# Nanobody mutations against a pirin-like cupin protein

The target was the pirin-like C-terminal cupin domain-containing protein of *Burkholderia multivorans*.

Target sequence: MPIVPLPGGGRIGVIAGACRGRTGPVTCVGAADIWDIALPLRASMPLPADAGDRAAIAVVDGRVRINGKLDVHPMHLVVFARAGHDASIDALAPSTLVFLRVRSARPARNGAWTSGAENLR

Starting nanobody, numbered sequentially: DVQLVESGGGLVQPGGSLRLSCAASGFTFSSYNMGWFRQAPGKEREFIGSIVNDGSIMFYAVSEKGRFTISRDNSKNTLYLQMNSLRPEDTAVYYCAATTSYDPITAFKYWGQGTLVTVSS

Predicted complex (target, then binder):
């Protein structure tokens, strides 16, 4: 499982799909990402949530604040709206998360697929 | 004064679908996180899920297993709950609620009077 270090501390384990060009060992039907995220206390990270994608976060352990609006405890599922924009995740405790994303097919002028969030794409 | 009025409840057969609405007045709807709860006869009130003020993030109890979808339309001051694959165990009074708190489970300030959903053959 490839590990992508985060600038503010923490890491992303790429279970399926890709992060910064590193591909996870699990193959999913369709264009799916599964990331195992570890954040230390006070760490922050962006998460990509492009328009049309289905994206969710499950908190396994710890506590996070999303977009400065929502505190999330373990055993709850956070789902992002399909209108899309990158999320901001702030760790309020040492936290373990699973990020799940299924990318929608976007019409492209030449059939090419694109994805968003520059820092983690 | 603050009012939350649920509608759309009724009798539905198992496997059916129902869409609940919650009309809000007396406060700036777009500044509030909104939630759905239910209470079956003889049971404690149960959290279903919530949606942040701008609709960008939904938060669900894991027990709902993807059958319910929360949405909002801030131009209409209305909160929605789409319920699919209904079961007799979903029979309850359904309430909408409003809060400005980061914790979308325990700190709801305003409550509707509820709408009854009955799932029966």
């Amino acid at each position: 499982m490839p590990i992508v270090p985060l600038p503010g501390g923490g890491r992303i384990g790429v279970i399926a799909g890709a992060c910064r060009g590193r591909t996870g060992p699990v193959t999913c039907v369709g264009a799916a990402d599964i990331w195992d995220i570890a954040l230390p206390l006070r760490a922050s990270m962006p998460l990509p949530a492009d328009a049309g994608d289905r994206a969710a976060i499950a908190v396994v352990d710890g506590r996070v604040r999303i977009n400065g609006k929502l505190d999330v405890h373990p055993m709850h599922l956070v789902v992002f709206a399909r209108a899309g924009h990158d999320a901001s995740i702030d760790a309020l405790a040492p936290s373990t998360l699973v990020f799940l994303r299924v990318r929608s097919a976007r019409p492209a002028r030449n059939g090419a697929w694109t994805s968003g969030a520059e820092n983690l794409r | 004064d603050v009012q939350l009025v649920e509608s759309g409840g009724g009798l539905v057969q198992p496997g059916g679908s129902l869409r609940l609405s919650c009309a809000a007045s007396g406060f700036t709807f777009s500044s509030y996180n909104m939630g759905w709860f239910r209470q079956a006869p003889g049971k404690e009130r149960e959290f279903i899920g919530s949606i942040v003020n701008d609709g960008s993030i939904m938060f669900y109890a894991v027990s709902e297993k993807g059958r319910f979808t929360i949405s909002r339309d801030n131009s209409k001051n209305t909160l929605y709950l789409q319920m699919n694959s209904l079961r007799p165990e979903d029979t309850a009074v359904y309430y909408c609620a409003a809060t400005t708190s980061y914790d979308p489970i325990t700190a709801f300030k305003y409550w509707g009077q509820g709408t009854l959903v009955t799932v029966s053959s």

All structures and outcomes were predicted rather than measured, and real binding may differ.

## Design 1

Binder Met58, which paired backbones with target Val79 and touched Ala81, was mutated to Phe, and Ile105, against target His76, to Gln. Checked in silico, this looked like a downgrade. No reliable pose emerged to explain why, and the starting nanobody remained the current lead.

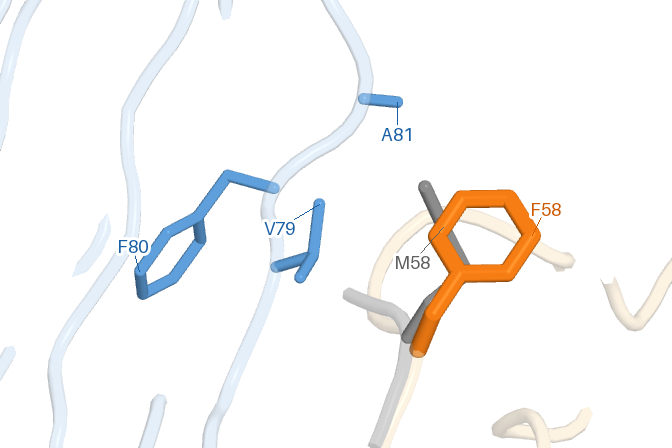
Met58 (gray) to Phe (orange), with target Val79, Phe80 and Ala81 (blue). Each close-up shows one of several predicted models, with close polar atoms joined by dashes; the text follows the consensus of the predictions, so the two can differ.

## Design 2

Binder Val52, grazing target Lys69 and Leu70, became Glu, and Ser56, backbone-bonded to target Ala81, became Val. What this produced was weaker predicted binding. The placement was uncertain, but a charge beside hydrophobic target Leu70 may have been costly.

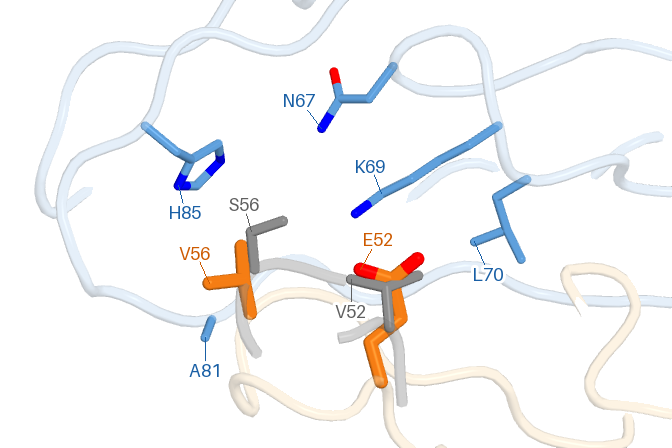
Ser56 to Val and Val52 to Glu, with target Lys69, Leu70 and Ala81.

## Design 3

Binder Gly55, skimming target Ala81, became His; Met58, on target Val79 and Ala81, became Tyr; and Ile105, on target His76, became Asn. As for modelled binding, it was far looser. Without a dependable structure, the cause stayed unclear.

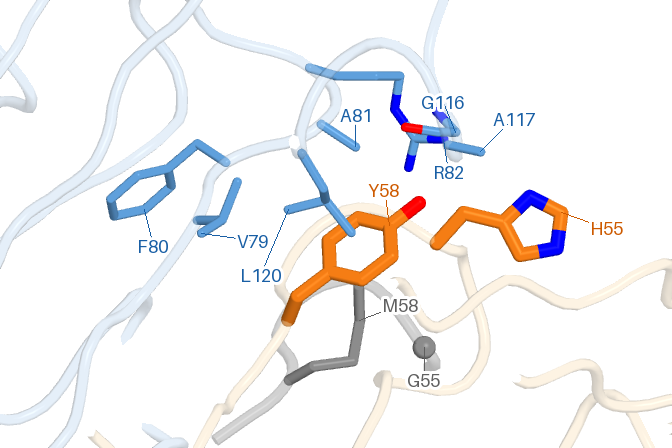
Met58 to Tyr and Gly55 to His, with target Val79 and Ala81.

## Design 4

Binder Ile57, against target Ile66, Asn67 and Phe80, became Leu, as did Ile105, on target His76. Binder Tyr102, along target Arg65, Gly68, Lys69 and Asp71, became Glu. In silico, this was a large downgrade, with no trustworthy pose to interpret.

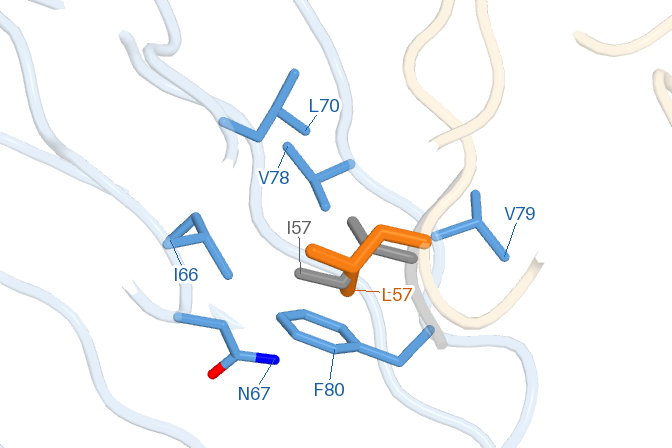
Ile57 to Leu, with target Ile66, Asn67 and Phe80.

## Design 5

Binder Ile57, on target Ile66, Asn67 and Phe80, again became Leu, while Tyr102, backbone-bonded to target Asp71, became Ile. The pair produced tighter predicted binding, making this the current lead.

Leu57 lay against target Ile66, Leu70, Val78 and Phe80, a patch suited to a hydrophobic side chain. Ile102 kept the backbone bond, which needs no aromatic ring. Binder Ile105 left target His76, but binder Asp103 gained a salt bridge to target Arg63 and a hydrogen bond to His73, perhaps outweighing its new proximity to negatively charged target Asp71.

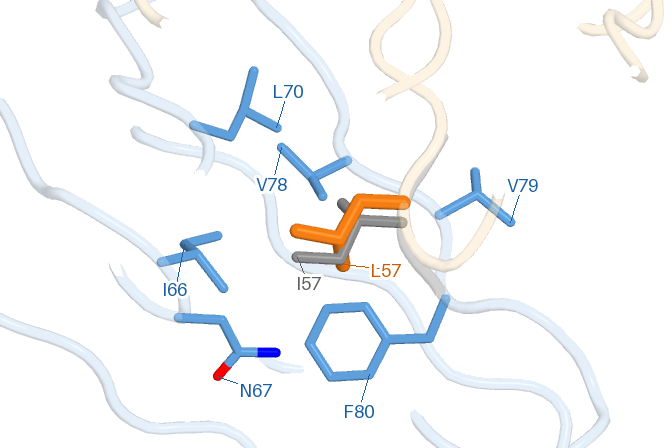
Ile57 to Leu, with target Ile66, Leu70, Val78 and Phe80.

## Design 6

Binder Ser56, backbone-bonded to target Ala81, became Met; Ile102, along target Arg65, Lys69 and Asp71, became His; and Ile105, now on target His73, became Phe. Relative to the current lead, predicted binding was far looser. No clear pose formed, so crowding by the larger side chains was only a possibility.

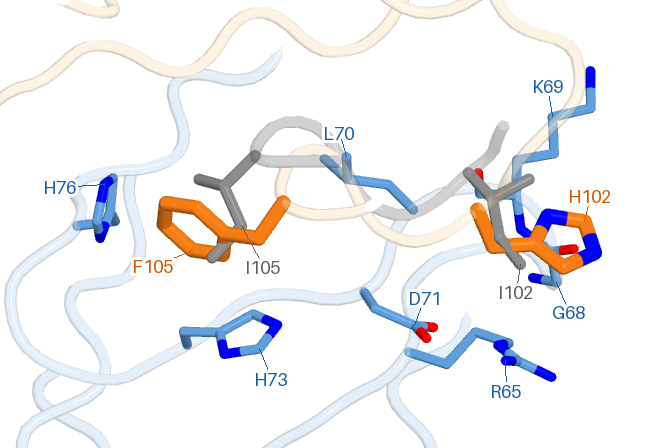
Ile102 to His and Ile105 to Phe, with target Lys69, Asp71 and His73.

## Design 7

Binder Gly55, brushing target Ala81, became Ile, and Leu57, on the target's hydrophobic patch, returned to Ile. The computed result was a large downgrade, without a settled pose. Ile57 had been accommodated before, so suspicion fell on losing glycine, which permits turns that branched residues resist.

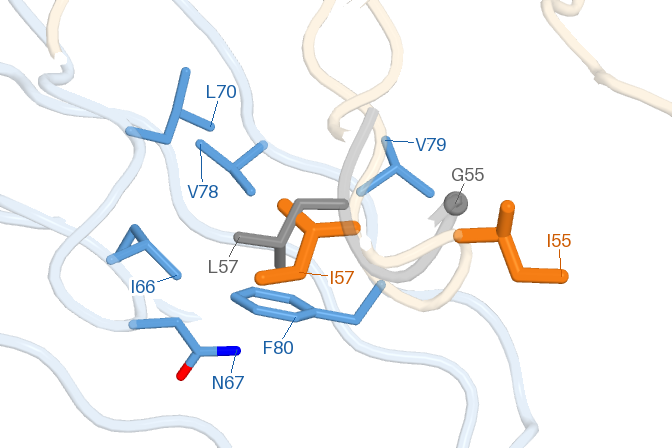
Leu57 to Ile and Gly55 to Ile, with target Ile66 and Phe80.

## Design 8

Binder Asn33, grazing target Lys69, became His; Leu57, on target Ile66, Leu70, Val78 and Phe80, became Ile; and Ile102, along target Arg65, Lys69 and Asp71, became Asp. Together they produced far tighter predicted binding, and all were carried into the current lead.

His33 only brushed target Leu70, Ile57 touched Phe80, and Asp102 lay against target Lys69 while keeping the backbone bond to Asp71. Binder Phe47 and Ile105 met target His76, and binder Val62 gained a backbone bond to target Met75. Binder Asp103 no longer sat near target Asp71, although binder Asp54 lost its salt bridge to target Lys69 and binder Phe59 left His76. Longer backbone pairing and an acid beside lysine plausibly helped, but no single mutation could be credited.

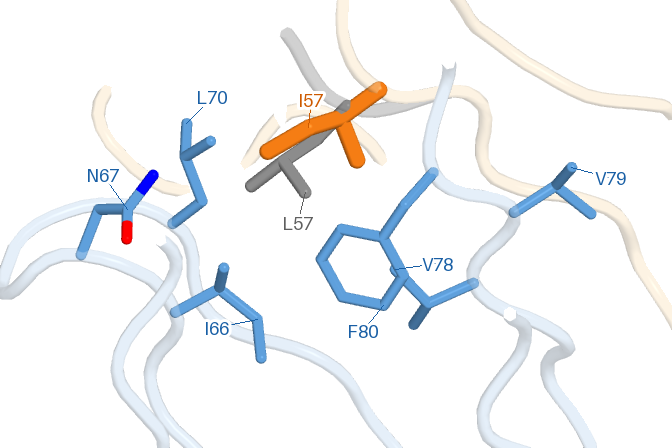
Leu57 to Ile, with target Leu70, Val78 and Phe80.

## Design 9

Binder Ile57, on target Phe80, became Leu, and Asp103, hydrogen-bonded to target His73, became Ser. This nanobody was predicted to bind far more loosely. Its placement was unreliable, though the shorter serine may have failed to reach the histidine.

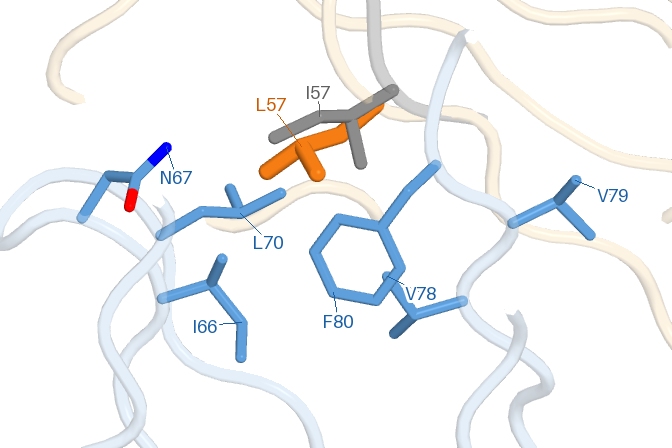
Ile57 to Leu, with target Ile66 and Phe80.

## Design 10

Binder Ile57, on target Phe80, became Trp, and Asp102, against target Lys69, became Glu. Checked computationally, this looked like a severe downgrade and gave no credible pose. Charge was preserved, so added size was the likelier problem.

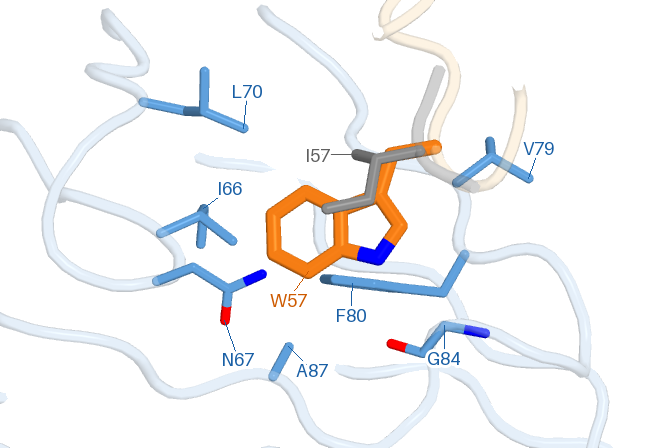
Ile57 to Trp, overlaid on the earlier pose, with target Ile66 and Phe80.

## Design 11

Binder Ile57, on target Phe80, became Pro; Phe59, across target Leu70, Val72 and Val78, became Ile; and Ile105, on target Val72 and His76, became Phe. What followed was far weaker modelled binding.

The pose shifted. Pro57 touched target Val78 and Phe80, and Phe105 added His73, but Ile59 reached only target Leu70 and His76. Binder Ser56 lost its backbone bond to target Ala81. Proline may have distorted the neighbouring backbone, while isoleucine probably covered the hydrophobic surface less well than a ring.

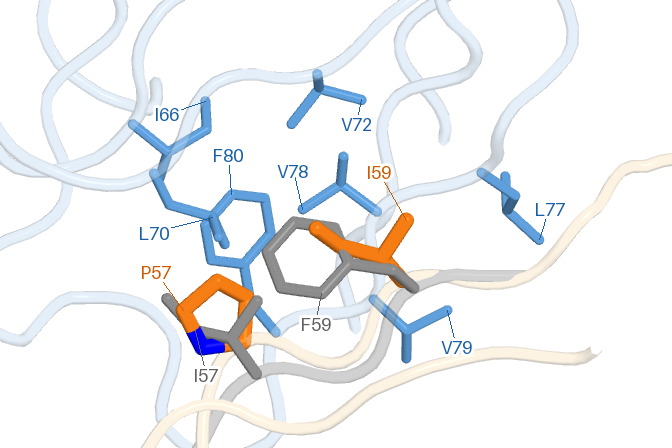
Phe59 to Ile and Ile57 to Pro, with target Leu70, Val72, Val78 and Phe80.

## Design 12

Binder Met58, on target Val79, became Thr. Binder Asp102, at target Lys69 and Asp71, and Ile105, on target Val72 and His76, both became Tyr. As for predicted binding, it was far looser.

Thr58 kept its backbone bond but stopped packing against target Val79. Tyr102 touched target Lys69 and Leu70 without bonding to Asp71, Tyr105 kept the same partners, and binder Pro104 left target Leu70. These losses probably added up.

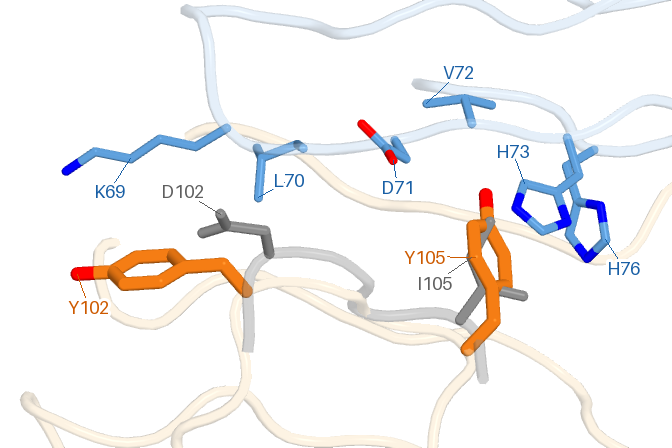
Ile105 to Tyr and Asp102 to Tyr, with target Lys69, Asp71 and His76.

## Design 13

Binder Met58, on target Val79, became Thr, and Asp103, bonded to target His73, became Asn. In silico, this looked like a major downgrade. No firm pose emerged; reduced packing or the lost charge may have contributed.

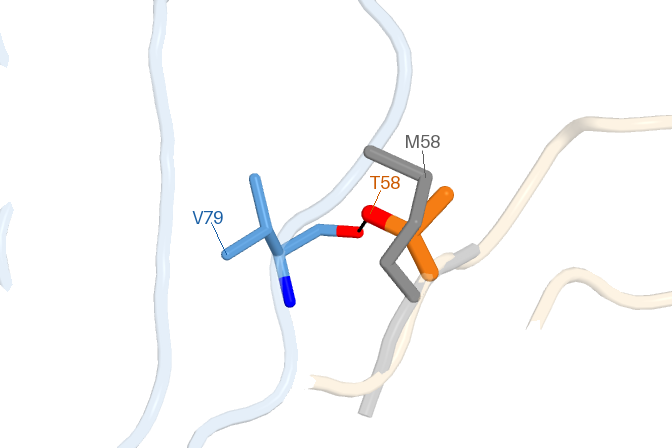
Met58 to Thr, with target Val79.

## Design 14

Binder Val52, now against target Leu70, became Leu, and Asp102, at target Lys69 and Asp71, became Tyr. This produced far weaker predicted binding. Leu52 still touched target Leu70 and Tyr102 touched Lys69, but the backbone bond to target Asp71 vanished again. Tyrosine had made that bond in the starting nanobody, so its fit apparently depended on its surroundings.

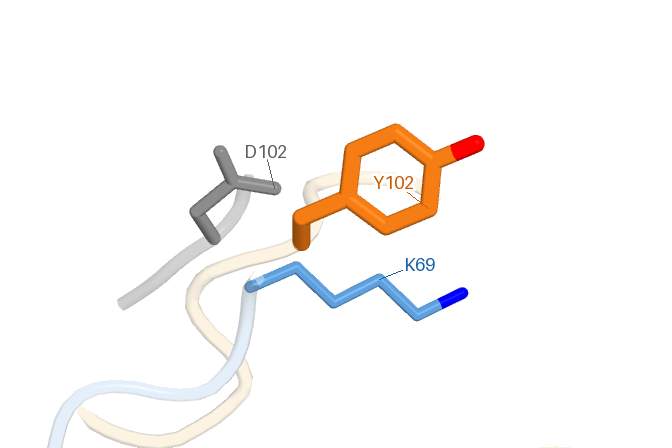
Asp102 to Tyr, with target Lys69.

## Design 15

Binder Pro104, on target Leu70, became Lys, and Ile105, on target Val72 and His76, became Val. This design was expected to bind far more loosely. The pose moved, and neither new residue held a lasting contact. Proline's rigidity and isoleucine's reach may have kept this loop seated.

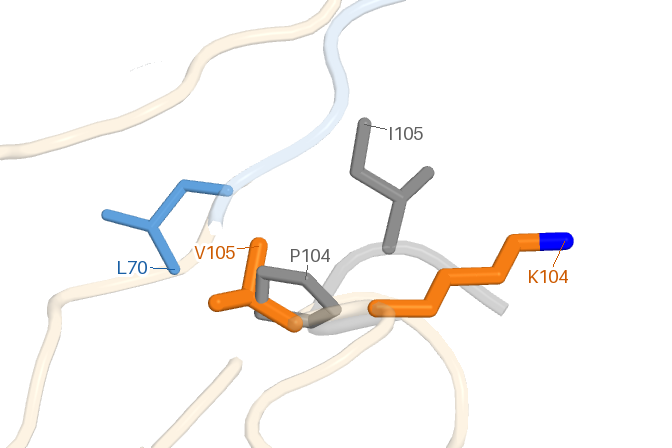
Ile105 to Val and Pro104 to Lys, with target Leu70 and the old binder overlaid on the new pose.

## Design 16

Binder Met58, on target Val79, became Thr, and Asp102, at target Lys69 and Asp71, became Tyr. The computed verdict was a large downgrade, with no convincing pose. Design 12 had therefore not needed its Ile105 mutation to fare poorly.

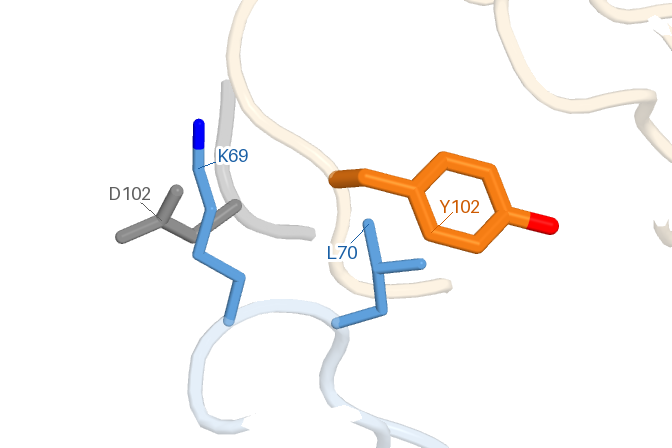
Asp102 to Tyr, overlaid on the earlier pose, with target Lys69 and Leu70.

## What the predictions favored

Design 8 was best overall, with far stronger predicted binding than the start and a moderately confident interface. Its net mutations were Asn33 to His and Tyr102 to Asp.

Final sequence: DVQLVESGGGLVQPGGSLRLSCAASGFTFSSYHMGWFRQAPGKEREFIGSIVNDGSIMFYAVSEKGRFTISRDNSKNTLYLQMNSLRPEDTAVYYCAATTSDDPITAFKYWGQGTLVTVSS

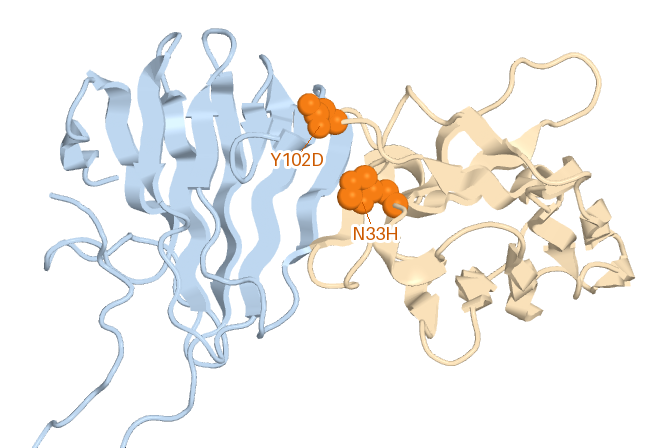
The final complex, with the target pale blue, the binder pale orange, and binder His33 and Asp102 as orange spheres.

The predictions favored backbone pairing of binder Ser56, Met58, Tyr60 and Val62 with target Ala81, Val79, Leu77 and Met75, respectively. Hydrophobic binder side chains flanked this seam: aliphatic Ile57 on target Phe80, long Met58 on Val79, and aromatic Phe59 across target Leu70, Val72 and Val78.

In the binder's CDR3 loop, they favored small, acidic Asp102 beside target Lys69 and backbone-bonded to Asp71, Asp103 bonding to target His73, and nonpolar Pro104 and Ile105 over target Leu70, Val72 and His76.

They argued against replacing binder Gly55, Met58 or Asp103 through Ile105, or putting Trp or Pro at position 57. Because mutations always came in combination, each individual preference remained an inference.